# Reading a minibinder interface on a Flavobacterium plasmid stabilization protein

The surface covered by this 84-residue minibinder is mostly helical, mixing aromatic, aliphatic and charged side chains, with a short stretch of strand at one edge. It belongs to a plasmid stabilization protein from Flavobacterium, and the sequence shown may be just one domain of that protein. Nothing here was made or assayed: structures and outcomes alike are computed predictions.

Target sequence: MPLEKLLIKWSDEAIADLRSIYYNLLERNSEETSLKIRSEIFSAPKQIVFPEQFQIDEIYNKYRRVIIRNYKVLYTADDRTIKIATVINCYQDSSKK

Starting binder: MSRDELADDLADKLLEIDIEKDSEKVEKVFRDFKKNTPLSKKIKKKIALAAVMAVVTKLNNEGEEDLKKIEKILMSLVDKVFSE

Co-folded model of the target and the binder:
Amino acid sequence: MPLEKLLIKWSDEAIADLRSIYYNLLERNSEETSLKIRSEIFSAPKQIVFPEQFQIDEIYNKYRRVIIRNYKVLYTADDRTIKIATVINCYQDSSKK
Amino acid sequence: MSRDELADDLADKLLEIDIEKDSEKVEKVFRDFKKNTPLSKKIKKKIALAAVMAVVTKLNNEGEEDLKKIEKILMSLVDKVFSE
């Protein structure tokens, strides 16, 4: 099934997460560094070429995870679509969820 | 209104515009936000940058083919408005 590129869709929650992560990066870093890190997180799901490629997250066990820097990009997938459910900053944990 | 809510509201306004065709409308949205929001210029710029990235992510979901170009337009307009 890896012959065609999977569609990547970010949930409303994941969009808000990435927006909030980027804002917080801007508070602590240059605009250049903040944009670089945001771009890495945004691009990380492109690594997924099979739905089952990455392991199920131990804490959020309905989801698989891609790890980039200190962030977990949590997703589900079917044979056509990768749905990004949330992005978690491992240093702050998503217990607020 | 929280900073997160301001970014979300700003992103919603930007998504109503054809960003490539109507960059003047986009610029006006940023200028109105800068003028009407009672926060420091530095904080407002960060909110605007966060809104841009939310717009880019939402347009990606919709299959936008010119995503890099749109991001560049938005980032350039933020820099223009907040450099003044």
């Amino acid at each position: 099934m890896p012959l065609e590129k999977l569609l990547i869709k970010w949930s409303d929650e994941a969009i808000a997460d990435l927006r909030s992560i980027y804002y917080n990066l801007l508070e602590r870093n240059s605009e250049e560094t903040s944009l670089k890190i945001r771009s890495e997180i945004f691009s990380a799901p492109k690594q997924i070429v099979f739905p089952e490629q990455f392991q199920i997250d131990e804490i959020y066990n309905k989801y698989r995870r891609v790890i980039i820097r200190n962030y977990k990009v949590l997703y589900t997938a079917d044979d056509r679509t990768i749905k990004i459910a949330t992005v978690i900053n491992c240093y702050q944990d998503s217990s607020k969820k | 209104m929280s900073r997160d809510e301001l970014a979300d509201d700003l992103a919603d306004k930007l998504l109503e515009i054809d960003i490539e065709k109507d960059s003047e409308k986009v610029e006006k949205v940023f200028r109105d936000f800068k003028k009407n929001t009672p926060l420091s210029k530095k904080i407002k710029k960060k909110i605007a940058l966060a809104a841009v990235m939310a717009v880019v992510t939402k347009l990606n979901n919709e299959g936008e083919e010119d995503l890099k170009k749109i991001e560049k337009i938005l980032m350039s307009l933020v820099d223009k408005v907040f450099s003044e």

The binder's first helix lies by target Arg19 and Tyr23. Its third helix runs from target Glu31 past Tyr22 and Arg38 to the strand at Lys9 and Trp10, and its fourth reaches target Phe42. Each step mutates the best design so far, called the parent, and is compared with it.

## 1. Lys46→Arg

With Lys46→Arg, the modelled interface deteriorates sharply. In the binder's third helix, Lys46 lies against target Tyr23, Leu26 and Glu27, whereas arginine keeps only Leu26. Binder Leu49 also loses target Tyr22 and Leu26. The charge is unchanged, so the likely problem is shape: the broad guanidinium group may not fit where lysine does.

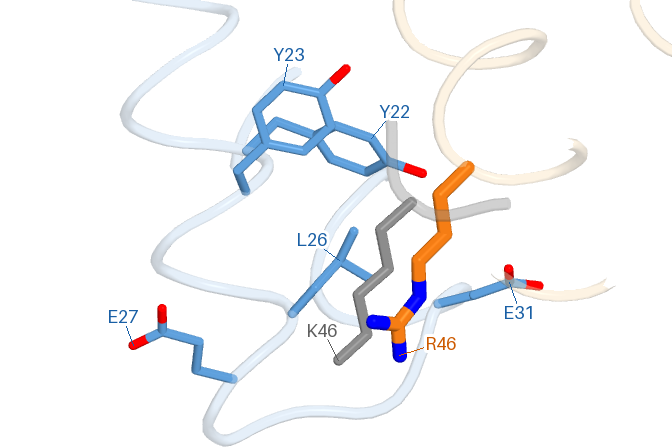
Lys46→Arg near target Tyr23, Leu26 and Glu27, with the old side chain gray, the new one orange and target residues blue. In every panel, a dashed line is a polar contact in that particular model; the text counts only contacts that most of the models share.

## 2. Thr57→Asp + Asn60→Glu

Thr57→Asp + Asn60→Glu causes a large deterioration in the modelled interface. In the parent's third helix, Thr57 nestles among target Trp10, Ile15 and Phe42 and hydrogen-bonds to Arg38, while Asn60 touches Phe42. The variant cannot be placed reliably. Burying carboxylates in a hydrophobic patch is probably costly, though neither mutation can be blamed individually.

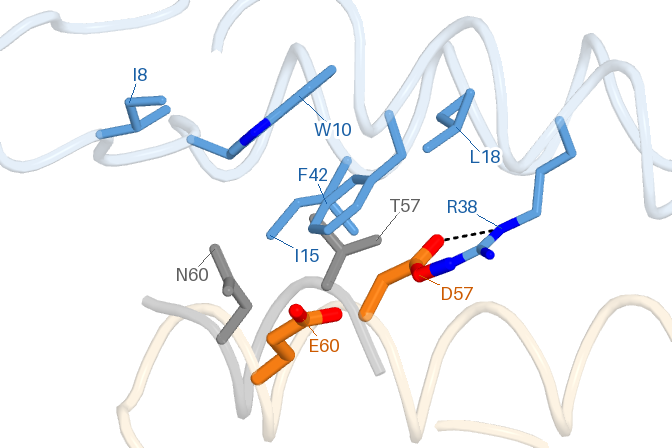
Thr57→Asp + Asn60→Glu beside target Trp10, Ile15, Arg38 and Phe42.

## 3. Asp4→Thr

The modelled interface deteriorates severely with Asp4→Thr. Asp4, in the binder's first helix, forms a salt bridge with target Arg19; with threonine, no dependable binding arrangement emerges. Plausibly, this short, neutral side chain gives up the charge pair and offers too little in exchange.

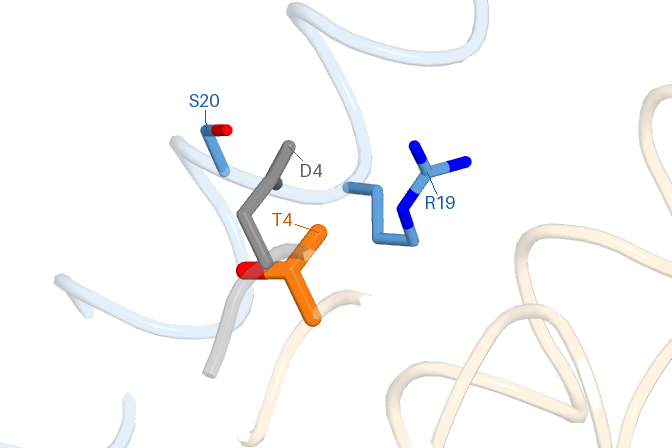
Asp4→Thr next to target Arg19 and Ser20.

## 4. Lys46→Ile

Under Lys46→Ile, the modelled interface deteriorates greatly. Isoleucine retains target Tyr23 and Leu26 but, like arginine, misses Glu27. Further along the helix, binder Met53 loses target Leu35 and a backbone hydrogen bond to Arg38. Together, the substitutions suggest that this site suits lysine's slender chain and charged tip.

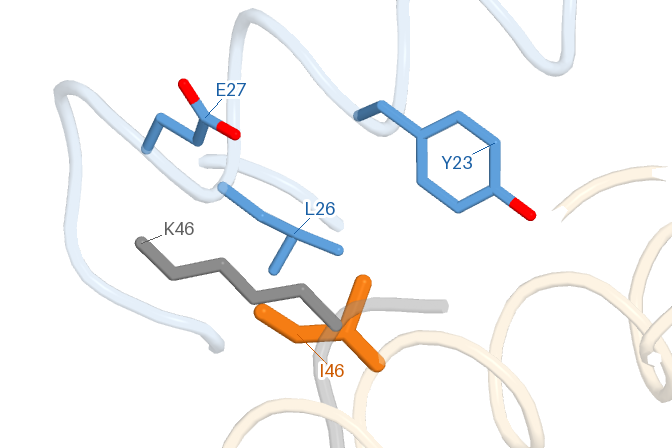
Lys46→Ile with target Tyr23, Leu26 and Glu27.

## 5. Leu49→Val

Leu49→Val makes the modelled interface deteriorate substantially. From the binder's third helix, leucine spans target Tyr22, Leu26 and Glu31; valine reaches only Tyr22. Binder Lys46 also slips away from target Tyr23 and Glu27. Valine is shorter and branches nearer the backbone, so it probably fills this space poorly.

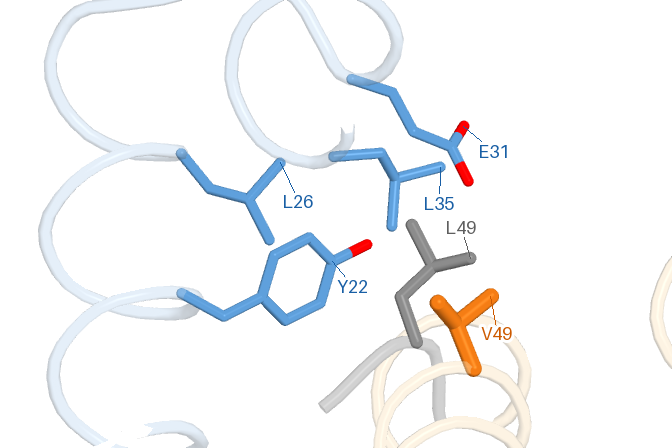
Leu49→Val among target Tyr22, Leu26, Glu31 and Leu35.

## 6. Ala7→Pro + Lys46→Arg

For Ala7→Pro + Lys46→Arg, the modelled interface deteriorates steeply. Proline keeps the contact that binder Ala7 makes with target Arg19, while Arg46 again holds only target Leu26. Proline can strain a helix, but Lys46→Arg is damaging by itself, so this step says little about position 7.

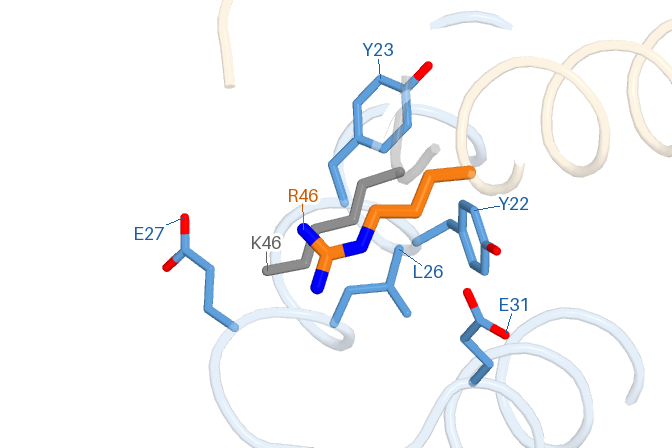
The Lys46→Arg part of the pair, with target Tyr23, Leu26 and Glu27.

## 7. Arg3→Lys + Asn61→Val

A major deterioration of the modelled interface follows Arg3→Lys + Asn61→Val. In the parent, Arg3 rests against and hydrogen-bonds to target Tyr23. At the opposite end of the site, binder Asn61 meets target Lys9 and Trp10, with hydrogen bonds involving backbone atoms. The variant's position is uncertain. Valine has no side-chain hydrogen-bonding groups and lysine has less reach than arginine, so either could contribute.

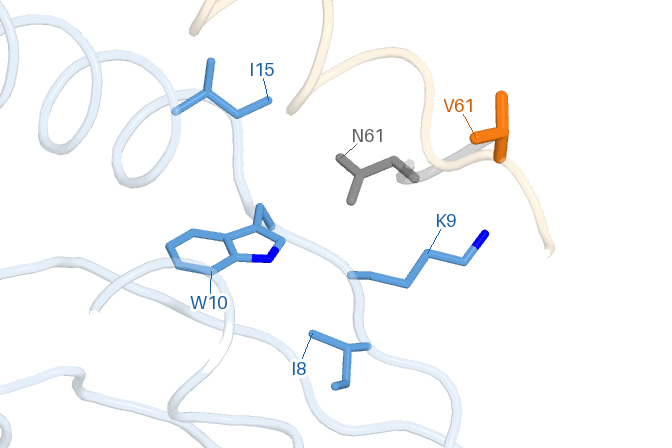
Asn61→Val near target Lys9 and Trp10, with the variant overlaid on the parent's pose.

## 8. Ile43→Leu + Asn60→Ala

With Ile43→Leu + Asn60→Ala, the modelled interface deteriorates heavily. Binder Ile43 only grazes target Tyr23, and leucine makes no consistent contact. Ala60 merely brushes target Ile8 and Phe42, replacing asparagine's firmer contact with Phe42. Binder Lys46 also loses target Tyr23 and Glu27. Both ends of the third helix seem to loosen, but the mutations' shares cannot be separated.

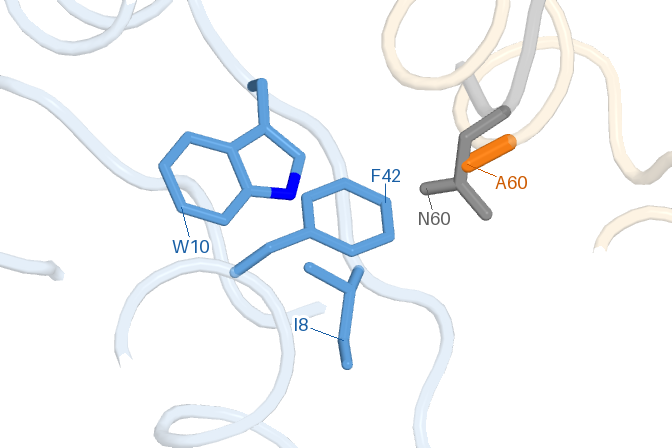
Asn60→Ala facing target Ile8, Trp10 and Phe42.

## 9. Leu49→Val + Asn61→Val

The modelled interface deteriorates drastically with Leu49→Val + Asn61→Val. The parent's contacts with target Tyr22 and Leu26 and with the strand give way to an unresolved arrangement. Leu49→Val alone does great harm yet still yields a defined complex, hinting that Val61 disrupts things further.

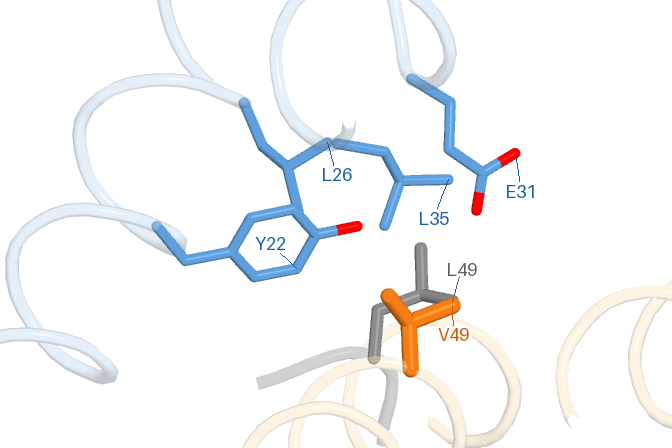
The Leu49→Val part of the pair, with target Tyr22, Leu26 and Glu31.

## 10. Asp4→Phe

With Asp4→Phe, the modelled interface improves. The salt bridge to target Arg19 disappears, and the ring instead lies across Arg19, Ser20 and Tyr23. Binder Ala50 gains target Arg19 and Tyr23, and Met53 gains Leu18, although some contacts with target Glu31, Leu35 and Arg38 are lost. A broad aromatic face apparently repays the missing charge pair as threonine cannot. This variant becomes the parent.

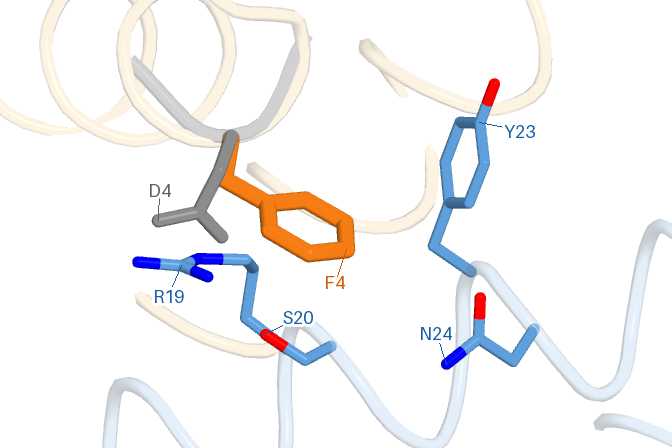
Asp4→Phe alongside target Arg19, Ser20 and Tyr23.

## 11. Leu49→Ala + Asp79→Asn

Leu49→Ala + Asp79→Asn brings a severe deterioration of the modelled interface. The parent's Leu49 contacts target Tyr22 and Leu26, while its Asp79, in the fourth helix, sits near the like-charged target Glu31. No trustworthy placement is found for the variant. Any relief of repulsion is probably outweighed by lost leucine packing, though neither mutation is tried alone.

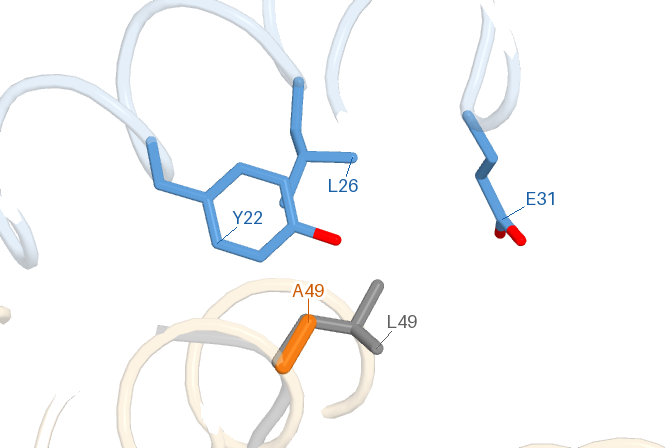
Leu49→Ala near target Tyr22, Leu26 and Glu31, with the variant superimposed on the parent's pose.

## 12. Phe4→Leu + Asn60→Met

On making Phe4→Leu + Asn60→Met, the modelled interface deteriorates greatly. Leu4 keeps target Ser20 and Tyr23 but loses Arg19, as do binder Ala7 and Ala50. Met60 retains target Phe42 and adds Ile8. Weaker packing around Arg19 may matter, but this step alone cannot divide the cost.

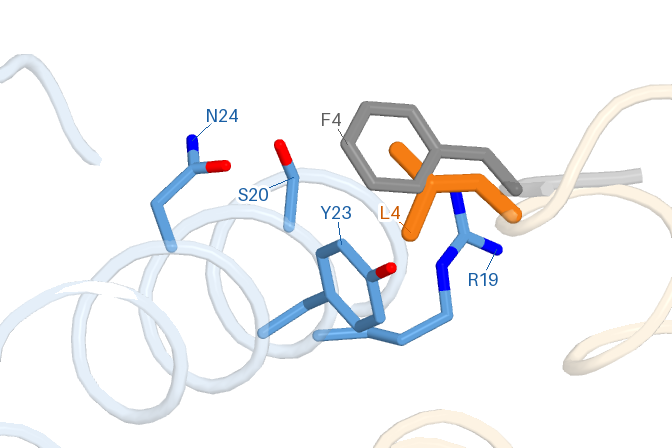
The Phe4→Leu part of the pair, with target Arg19, Ser20 and Tyr23.

## 13. Leu49→Phe

The modelled interface deteriorates sharply under Leu49→Phe. Leucine fits against target Tyr22 and Leu26, whereas the phenylalanine variant has no credible docked position. The ring may be too bulky. Since valine also fares badly, the site seems to select for size and shape as well as hydrophobicity.

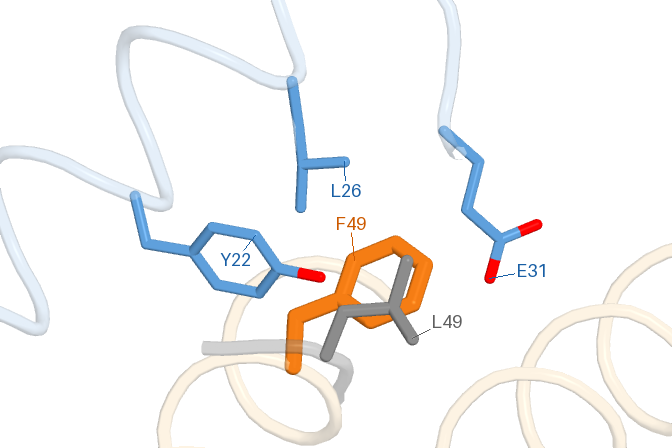
Leu49→Phe by target Tyr22, Leu26 and Glu31.

## 14. Ala50→Arg + Thr57→Ser

With Ala50→Arg + Thr57→Ser, the modelled interface deteriorates substantially. In the parent's third helix, Ala50 sits close against target Arg19 and Tyr23, and Thr57 meets Trp10, Ile15 and Phe42. The variant cannot be positioned with confidence. Arginine could crowd and repel Arg19, while serine lacks threonine's methyl group for packing; either or both may be responsible.

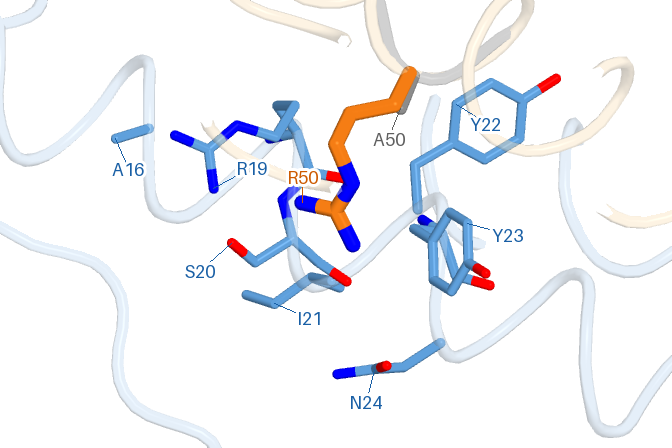
Ala50→Arg near target Arg19, Tyr22 and Tyr23, with the variant laid over the parent's pose.

## 15. Phe4→Leu

Phe4→Leu on its own makes the modelled interface deteriorate, though less than in step 12. Leucine again touches target Ser20 and Tyr23 without Arg19, and binder Ala50 also loses Arg19. This supports the inference that the flat ring covers the patch better. It also suggests that Met60 adds harm in step 12, which its extra contact does not explain.

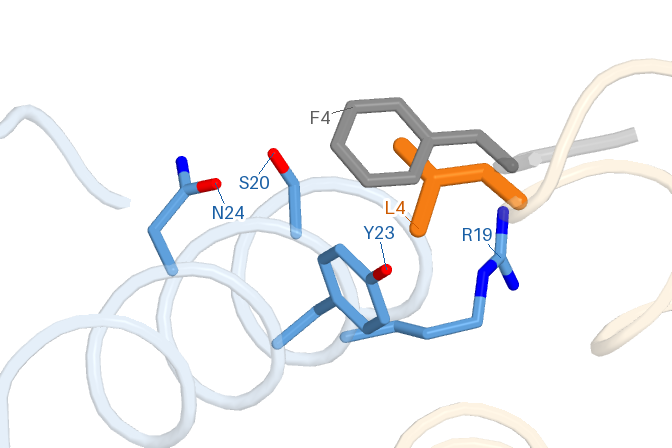
Phe4→Leu beside target Arg19, Ser20 and Tyr23.

## 16. Leu67→Arg

Leu67→Arg leads to a large deterioration in the modelled interface. Leucine, in the binder's fourth helix, rests on target Phe42, which arginine only skims. Binder Met53 loses Phe42 as well. A charged group probably makes a poor cover for this hydrophobic spot.

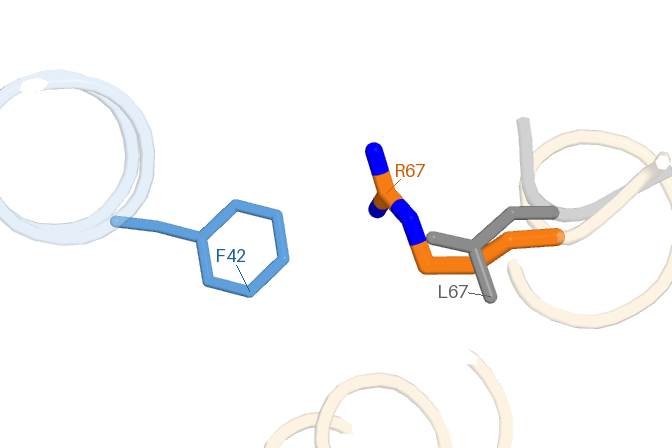
Leu67→Arg opposite target Phe42.

## 17. Glu71→Leu

After Glu71→Leu, the modelled interface is essentially unchanged. Glu71, in the binder's fourth helix, forms a salt bridge with target Arg38, while leucine finds no lasting partner. The bridge seems to contribute little overall, as is common for charge pairs exposed to water. The parent keeps Glu71.

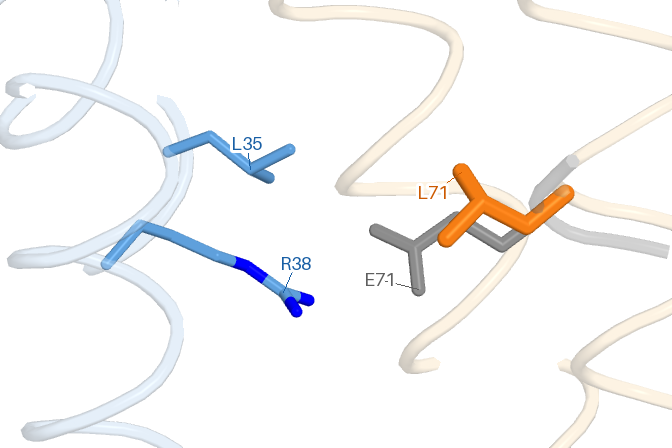
Glu71→Leu near target Leu35 and Arg38.

## 18. Lys45→Arg + Met53→Thr

The modelled interface improves with Lys45→Arg + Met53→Thr, both in the binder's third helix. Arg45 preserves lysine's salt bridge to target Glu31 and also packs against that residue. Thr53 gives up methionine's contacts with target Tyr22 and Phe42, keeps Leu18 and Arg38, and adds a hydrogen bond to Arg38. Better-matched polar contacts may explain the gain, but neither mutation can claim it alone. Both are kept.

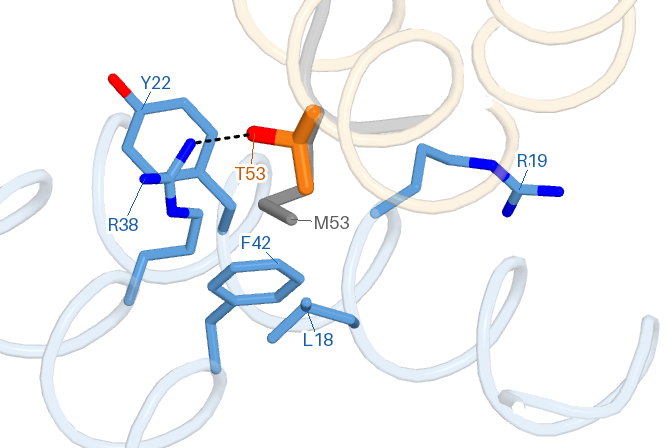
Met53→Thr among target Leu18, Tyr22, Arg38 and Phe42.

## The resulting design

The best design carries Asp4→Phe + Lys45→Arg + Met53→Thr. Its modelled interface is greatly improved over the start and is predicted with confidence.

Final binder: MSRFELADDLADKLLEIDIEKDSEKVEKVFRDFKKNTPLSKKIKRKIALAAVTAVVTKLNNEGEEDLKKIEKILMSLVDKVFSE

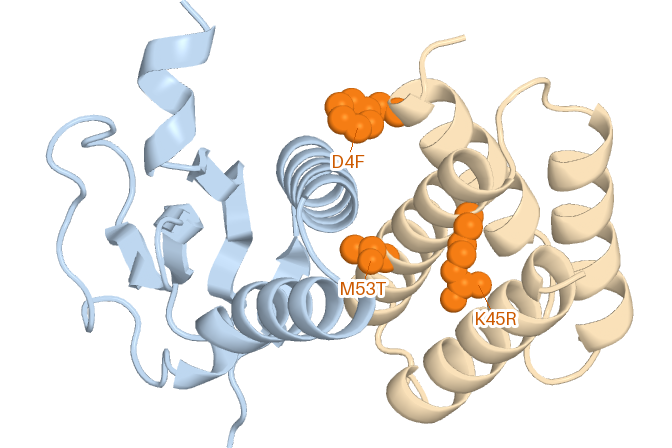
The whole final complex, with the target pale blue, the binder pale orange and side chains that differ from the start as orange spheres.

## What this target wants from a binder

Around target Arg19, Ser20 and Tyr23, the predictions favor an aromatic face at binder position 4: phenylalanine outperforms aspartate and leucine, and threonine does poorly. Binder Arg3, Ala7, Asp8 and Ala50 complete this patch, though their individual importance is not established.

Beside target Tyr22, Tyr23 and Leu26, the predictions favor an exact fit, with lysine at binder position 46 and leucine at 49. Even similar replacements are costly. They also favor Arg45 and Thr53 as a pair, meeting target Glu31 and Arg38, whereas the salt bridge from binder Glu71 appears dispensable.

Toward target Trp10, Ile15 and Phe42, the predictions favor keeping the binder's compact Thr57, hydrophobic Leu67, and Asn60 and Asn61, the last hydrogen-bonding to the strand. Apart from Leu67, that evidence comes from paired mutations. The changes to avoid are new charges beside Phe42, a smaller or bulkier side chain at binder position 49, and substitutions at position 46 that lose contact with target Glu27.